# Side-chain substitutions in a nanobody against a clostridial DUF2007 protein

The target is a DUF2007 domain-containing protein from Clostridia, and the sequence used may represent just one domain of it. The binding site spans a helical surface, a stretch of beta strand and the adjoining loops. All structures and outcomes here are computer predictions of binding, with nothing measured.

Target sequence: MEWVKLASVRNDLEADLLGGLLDGEGIPVQKKYPRAGQYLKVFLGPVVEVEVWVPVARKEEARRVLEVFLDANPS

Starting nanobody: QVQLVESGGGLVQAGGSLRLSCAASGIIVIPDDMAWYRQDPGKQRALVARITDDGSTNYDDSVKGRFTISRDNAKNTVHLQMNSLKPEDTAVYYCNADFGTIDRDYWGQGTQVTVSS

Predicted complex (target, then binder):
């Protein structure tokens, strides 16, 4: 199964919100932490860049979910 | 709604400096690329500087060594430090945020930079 980066988000909470939308469509999700993965999410680190990855086969469906997420009001 | 708002433009003497800033509001998603373009009257927008989400940069030859692009992914902002400004740098500067994964990009309204001799 080949994976592709769908998007990067500014914090883990928002990555989980996008992931939940993808999961609701039955799309497998992986999170990666390109700059803070070694630190195990520091206790008081409020912002951590999170990459959201999806299977290549589901990329077009995931794109539509991302478009809805992008068009939503800011959190 | 995604909005890009530029600031920091204005009038400056040749040899001076300006720092342009652009804030992307309405999203928490980090753009794949952020960039500054500039436009002379009657011409297409031309790339000035681009920076990827992992920090790789690319500059037009005419600005290398004078301009520095930087971004803050936590704030979804991009900056252009413009040093040693020349009258030829006079243009409207536009911020661009590119989500290449979904073939979508967003543009600011532009900020005027005027460099007097």
């Amino acid at each position: 199964m080949e994976w592709v980066k769908l998007a990067s988000v500014r914090n883990d909470l928002e990555a989980d919100l996008l992931g939940g939308l993808l999961d609701g469509e039955g799309i497998p999700v992986q999170k990666k932490y390109p700059r803070a993965g070694q630190y195990l999410k520091v206790f008081l680190g409020p912002v951590v860049e999170v990459e959201v990855w999806v299977p290549v086969a589901r990329k077009e469906e995931a794109r539509r979910v991302l478009e809805v997420f992008l068009d939503a009001n800011p959190s | 709604q995604v909005q890009l708002v530029e600031s920091g433009g204005g009038l400056v003497q040749a040899g001076g400096s300006l720092r342009l800033s652009c804030a992307a509001s309405g999203i928490i998603v980090i753009p794949d690329d952020m960039a500054w373009y500039r436009q002379d009257p009657g011409k297409q927008r031309a790339l000035v500087a681009r920076i990827t989400d992992d920090g790789s940069t690319n500059y037009d030859d005419s600005v290398k060594g004078r301009f520095t692009i930087s971004r803050d992914n936590a704030k979804n902002t991009v900056h252009l430090q413009m040093n040693s400004l020349k009258p030829e740098d006079t243009a409207v500067y536009y911020c661009n945020a590119d989500f290449g994964t979904i073939d979508r990009d967003y543009w600011g309204q532009g900020t005027q930079v005027t460099v007097s001799s």

Residues are numbered sequentially along each chain, without an antibody numbering scheme. In the starting model, the nanobody's CDR1 lay along target S8, V9 and R10 and reached target E14, F69 and L70. CDR3 covered the helix running from target R63 to D71, and D53 in CDR2 formed a salt bridge with target K5. Each variant was built on the working design, the best so far, and compared with it.

Variant 1. D54E/D103E performed on a par with the starting design in silico. In CDR2, D54 had no stable contact, and the longer E54 only grazed target K5 and R35. In CDR3, lengthening the acid at 103 turned a faint contact with target R63 into a salt bridge. That pairing brought no net gain, perhaps because water competes well for exposed charges, and neither substitution was kept.

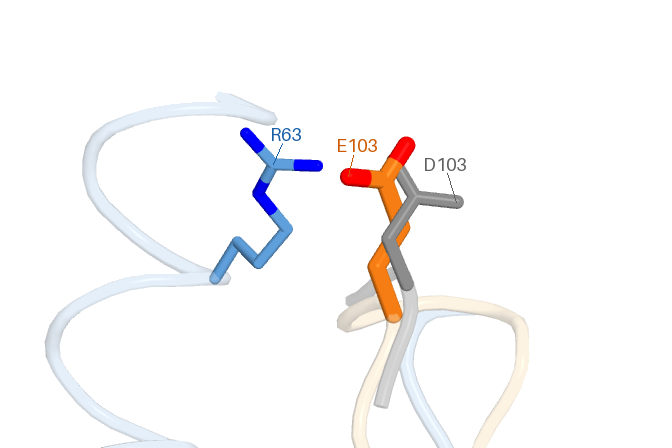
D103E beside target R63, with the old side chain in gray, the new one in orange and target residues in blue. In every panel, a dashed line is a polar contact in that particular model; the description keeps to bonds found in a majority of the models.

Variant 2. G100Y/T101K, both in CDR3, left predicted binding about level and was set aside. Neither glycine nor tyrosine at 100 engaged the target consistently. T101 had rested against target L6 and made a backbone hydrogen bond to target R63, whereas K101 only brushed these residues and target K5. The contacts do not explain why this loosening cost so little.

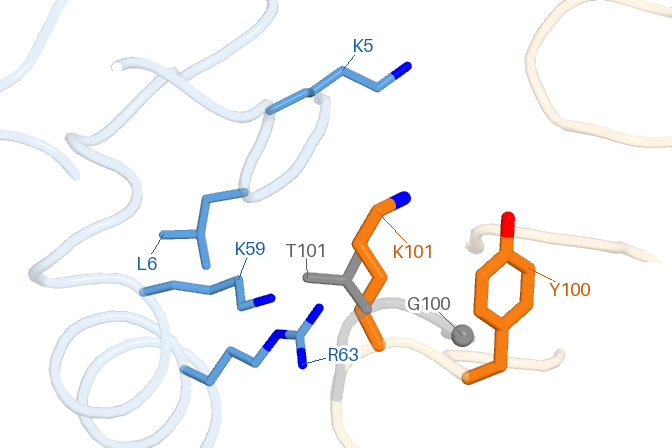
T101K and G100Y, with target K5, L6, K59 and R63.

Variant 3. I28G/I102V outperformed the starting design in silico by a wide margin and became the working design. In CDR1, G28 gave up the isoleucine's packing against target V9, E14 and F69 but kept the backbone-to-backbone hydrogen bond with target R10. In CDR3, V102 retained target L66 and E67 but not L70. The nanobody's I27 also lost its backbone bond to target R10. Lost contacts cannot account for a gain, though smaller residues may have eased crowding, and glycine allows backbone angles that other residues resist. Neither substitution was tested alone.

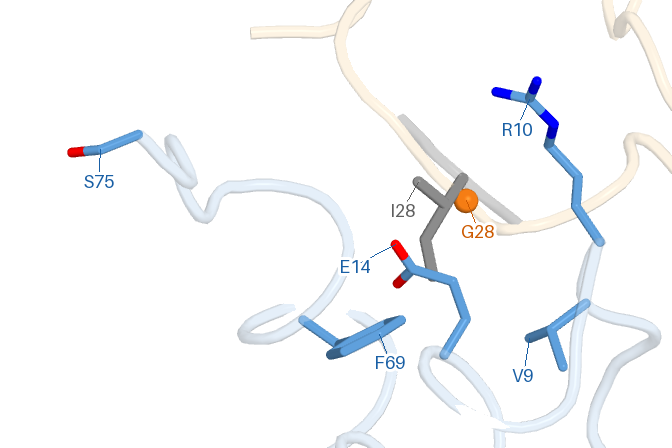
I28G, with target V9, R10, E14, F69 and S75.

Variant 4. I30R/F99Y underperformed heavily in silico and was discarded. In CDR1, I30 had lain against target S8, V9, R10 and E49. R30 hydrogen-bonded to target S8 and formed a salt bridge with target E49, but lost the V9 and R10 packing and brought positive charge near target K5. Framework residues A74 and N76 also let go of target R10. In CDR3, Y99 met target L70 as phenylalanine had. The new polar bonds may have been poor compensation for a snug nonpolar fit.

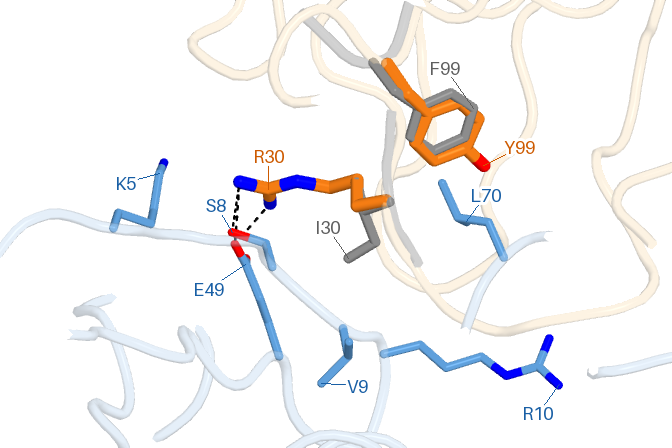
I30R and F99Y, with target K5, S8, V9, R10, E49 and L70.

Variant 5. With G28Y/V102D, the nanobody greatly underperformed the working design in silico. Y28 kept the backbone bond to target R10 and added packing against target R10 and E14. D102 traded valine's packing on target L66 and E67 for a salt bridge with target R63 and a backbone bond to target E67, while approaching the like charge of target E60. Bulk at 28, charge at 102 or both could have been responsible, and neither was retained.

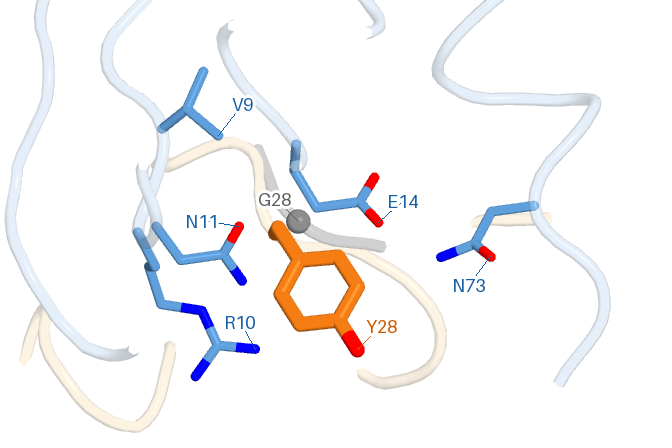
G28Y, with target V9, R10, N11, E14 and N73.

Variant 6. I30W/D53Q underperformed in silico and was dropped. W30 preserved the backbone bond to target S8 and most of isoleucine's neighbors, but not target V9. Neutral Q53 reduced the salt bridge with target K5 to a hydrogen bond. Nanobody A74 and N76 again parted from target R10, suggesting that the large ring altered how this region sat.

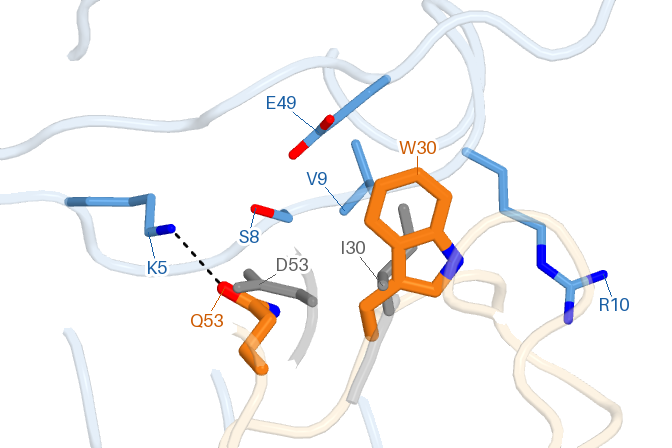
I30W and D53Q, with target K5, S8, V9, R10 and E49.

Variant 7. I30V/V102N also underperformed in silico, leaving the working design unchanged. The shorter V30 still met target S8 and V9 but no longer reached target R10 or E49, and nanobody A74 and N76 lost R10 too. Polar N102 made a backbone bond to target E67 in place of valine's packing. Both substitutions removed nonpolar contact, a plausible cost despite new contacts from nanobody V2, G100 and T101.

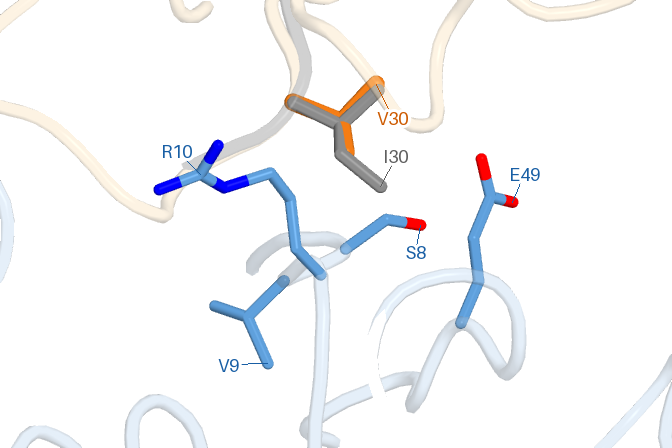
I30V, with target S8, V9, R10 and E49.

Variant 8. G26L/F99L roughly matched the working design in silico and was not adopted. In CDR1, G26 had skimmed target A72 and P74, while L26 settled against target S75. L99 took over phenylalanine's contact with target L70, suggesting that an aromatic ring was dispensable there. Target R10 gained a backbone bond from nanobody S25 but lost those from G28 and A74, so gains and losses may have canceled.

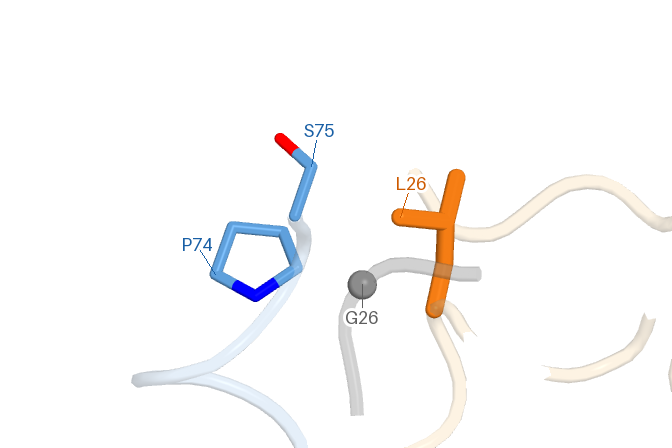
G26L, with target P74 and S75.

Variant 9. V29I/V102I underperformed the working design in silico and went no further. In CDR1, I29 added target L66 to valine's contacts with target F69 and L70. I102 kept target L66 and E67 and added packing and a backbone bond to target R63. The richer contacts do not explain the decline, although the helix surface may have had little room for larger side chains.

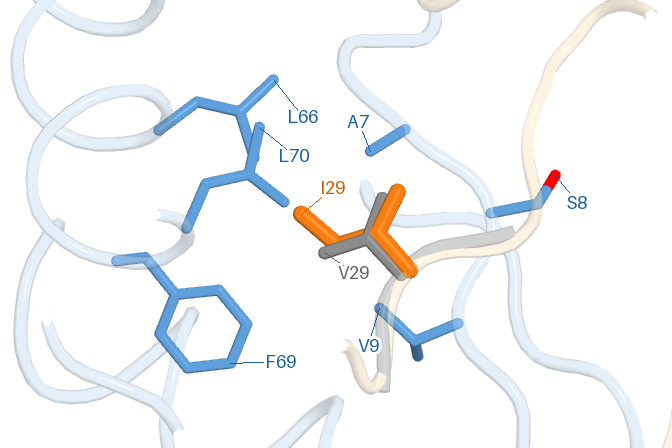
V29I, with target A7, S8, V9, L66, F69 and L70.

Variant 10. G28I/V102T underperformed severely in silico and was rejected. It returned a branched side chain to the position whose backbone bonded to target R10, and put a hydroxyl where valine had met target L66 and E67. The complex could not be modeled reliably, so no particular contact could be blamed.

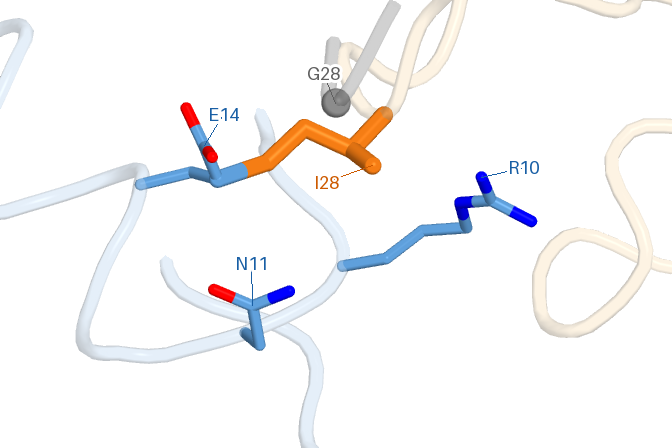
G28I, with target R10, N11 and E14.

Variant 11. I30F/R104N likewise underperformed by a large margin in silico and was not kept. Phenylalanine replaced the isoleucine lying along target S8 to R10. Asparagine replaced the CDR3 arginine that had leaned on target E67 and formed a salt bridge with target D71. With no trustworthy binding arrangement predicted, poor ring fit and lost charge pairing remained only possible causes.

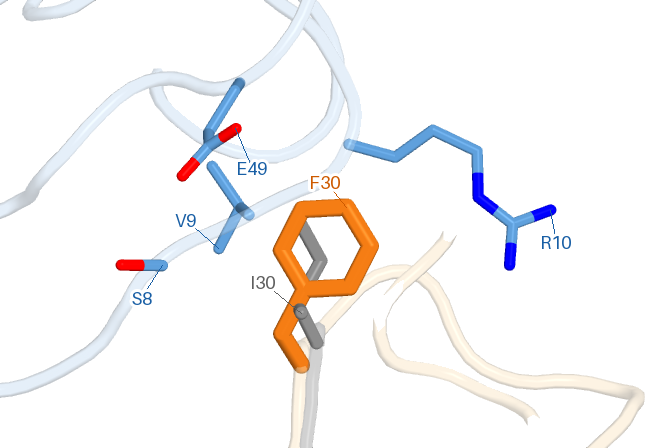
I30F, with target S8, V9, R10 and E49.

Variant 12. For D53T/Y106S, the result was underperformance in silico, and the working design stood. T53 lost the salt bridge with target K5 and made a backbone bond to target R35. In CDR3, Y106 had only glancing contact with target L70 and D71, and S106 had no lasting contact. Nanobody N76 also lost target R10, and R104 shifted its packing from target E67 to L70, so the cause was unclear.

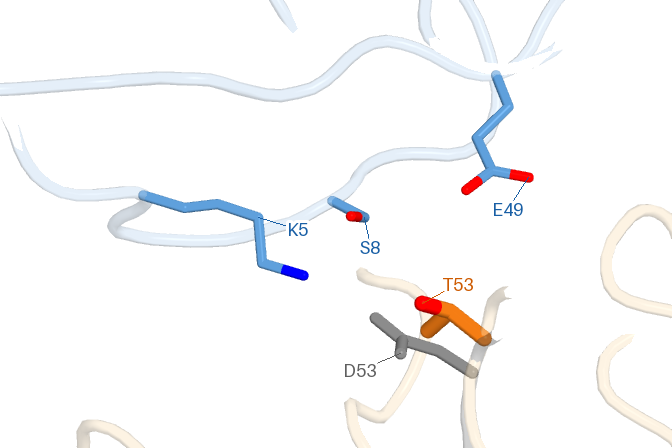
D53T, with target K5, S8 and E49.

Variant 13. D53Y/F99L underperformed in silico and was abandoned. Y53 exchanged the salt bridge with target K5 for packing against target S8 and a hydrogen bond to target E49. L99 stayed on target L70, while nanobody G28 lost its backbone bond to target R10. Because F99L had been tolerated in variant 8, position 53 was the likelier source of the decline.

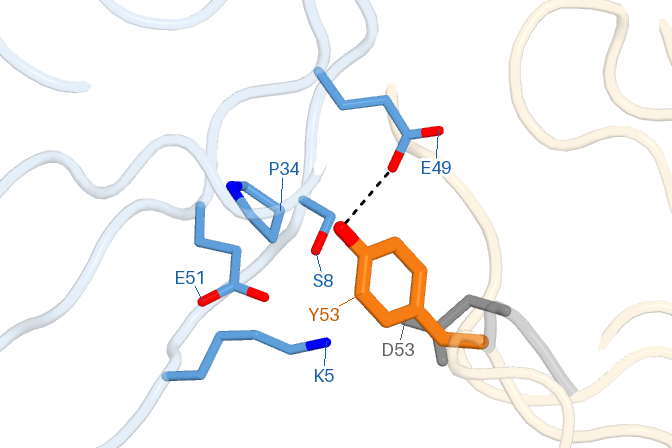
D53Y, with target K5, S8, P34, E49 and E51.

Variant 14. G26N/D98Y outperformed the working design in silico and replaced it. N26 only grazed target P74, and neither aspartate nor tyrosine at 98 in CDR3 held a contact. The gains appeared in the framework, where Q1 formed backbone-to-backbone bonds with target D71 and A72, and S25 made a backbone bond to target R10. The substitutions may have acted indirectly through loop shape or overall charge, but their contributions could not be separated.

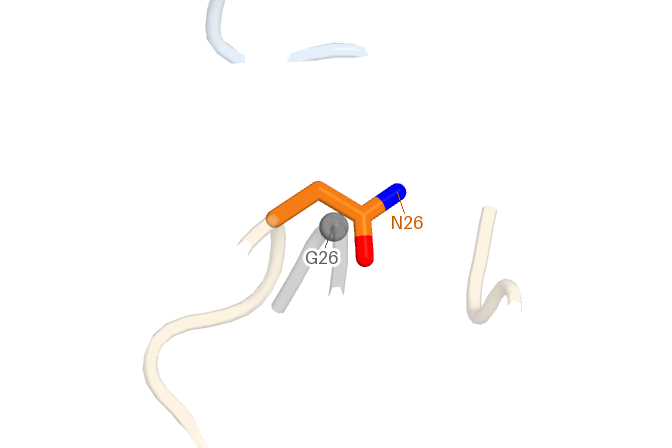
G26N, with no target residue near enough to be drawn.

Variant 15. G28Y/F99L sharply underperformed the new working design in silico and was discarded. Y28 retained the backbone bond to target R10 and pressed against target E14, while L99 kept target L70. The recently gained bonds from nanobody Q1 and S25 disappeared. Together with variant 5, this suggested that a ring at 28 disturbed the fit.

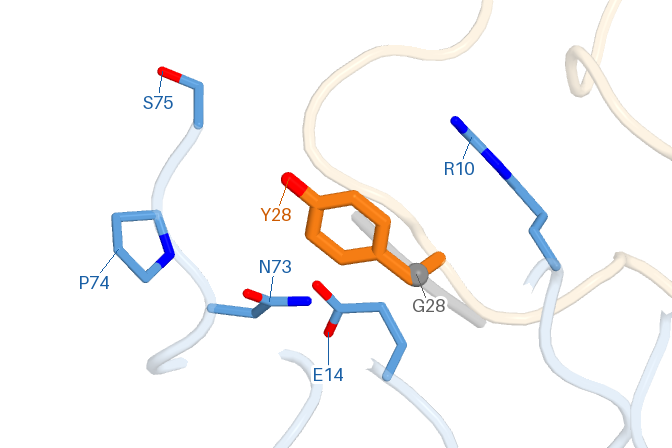
G28Y, with target R10, E14, N73, P74 and S75.

Variant 16. G28T/D53E also underperformed greatly in silico and was not carried forward. T28 kept the target R10 bond and contacted target E14, and nanobody Q1 lost its bond to target A72. In this working design, D53 made a backbone bond to target R35. E53 instead formed a salt bridge with target K5 and a hydrogen bond to target S8, while staying near the like charge of target E49. These additions did not rescue the variant, hinting that even a modest side chain at 28 was costly.

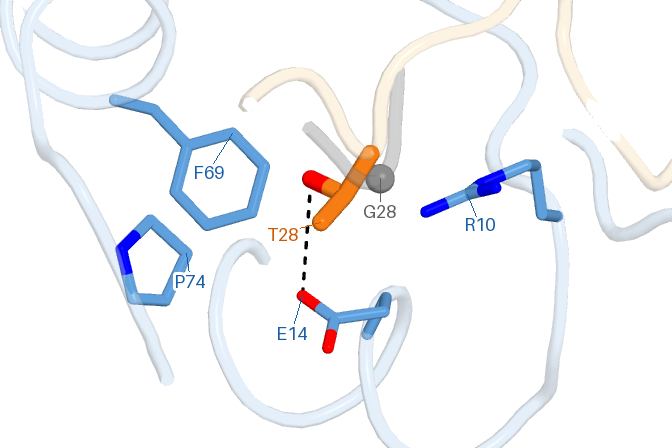
G28T, with target R10, E14, F69 and P74.

Variant 17. G28F/V29A underperformed steeply in silico and was dropped. F28 lay against target E14, F69 and P74 but lost the backbone bond to target R10. A29 kept only faint contact with target F69 and L70, which valine had covered, and the bonds from nanobody Q1 and S25 vanished. The pair probably weakened both the backbone pairing and the hydrophobic packing of CDR1.

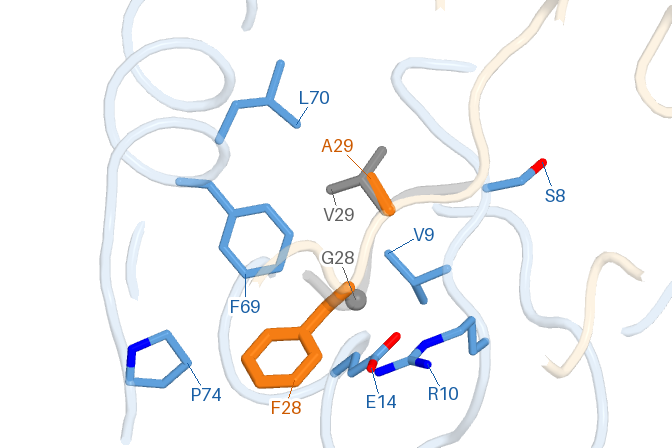
G28F and V29A, with target S8, V9, R10, E14, F69, L70 and P74.

Variant 18. T101Q/Y106M ran about even with the working design in silico and was not adopted. T101 had hydrogen-bonded to the backbone of target L6 and rested against target L66. Q101 instead bonded to the backbone of target K5 and rested against L6, keeping its own backbone bond to target R63. Like tyrosine, M106 only skimmed target L70. Nanobody Q1 lost its bonds to target D71 and A72 with little net effect, which cautions against crediting those bonds for the gain in variant 14.

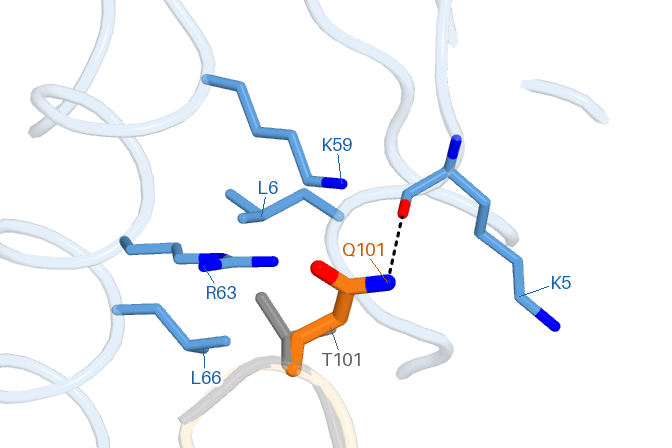
T101Q, with target K5, L6, K59, R63 and L66.

The best design overall was variant 14, carrying G26N/I28G/D98Y/I102V. It far outperformed the starting nanobody in silico, although confidence in its predicted interface was only moderate.

Final nanobody: QVQLVESGGGLVQAGGSLRLSCAASNIGVIPDDMAWYRQDPGKQRALVARITDDGSTNYDDSVKGRFTISRDNAKNTVHLQMNSLKPEDTAVYYCNAYFGTVDRDYWGQGTQVTVSS

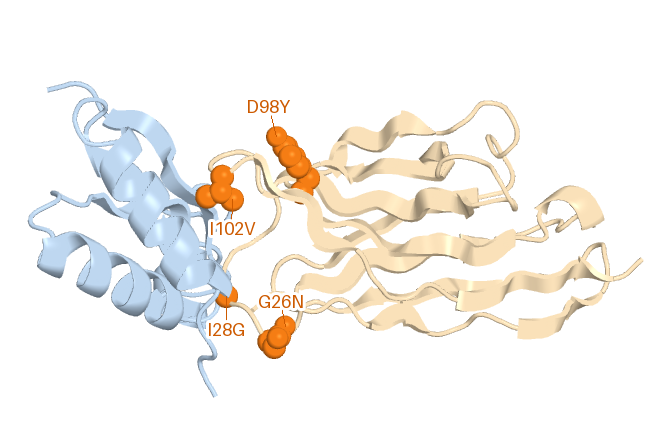
The final complex, with the target in pale blue, the nanobody in pale orange and side chains that differ from the start as orange spheres.

For this target, the predictions favored a CDR1 that paired closely with the backbone at target S8 and R10. That meant glycine at nanobody position 28 and isoleucine at 30, with nanobody S25, I27, A74 and N76 also gathered around target R10. The helix bearing target L66, F69 and L70 was best covered by nonpolar side chains: isoleucine at nanobody position 27, compact valines at 29 and 102, and phenylalanine or possibly leucine at 99. The best design also kept aspartate at 53 and arginine at 104, the latter paired with target D71. It carried N26 and Y98 together, while positions 54, 100, 101, 103 and 106 appeared more tolerant.

The predictions disfavored any of the side chains tried at 28, replacements for I30 or D53, and polar or charged residues at 102. Because substitutions came in pairs, these preferences are inferred from recurring patterns. Extra bulk or a new salt bridge did not reliably improve predicted binding, and the favored designs appeared to depend more on a close, uncrowded fit.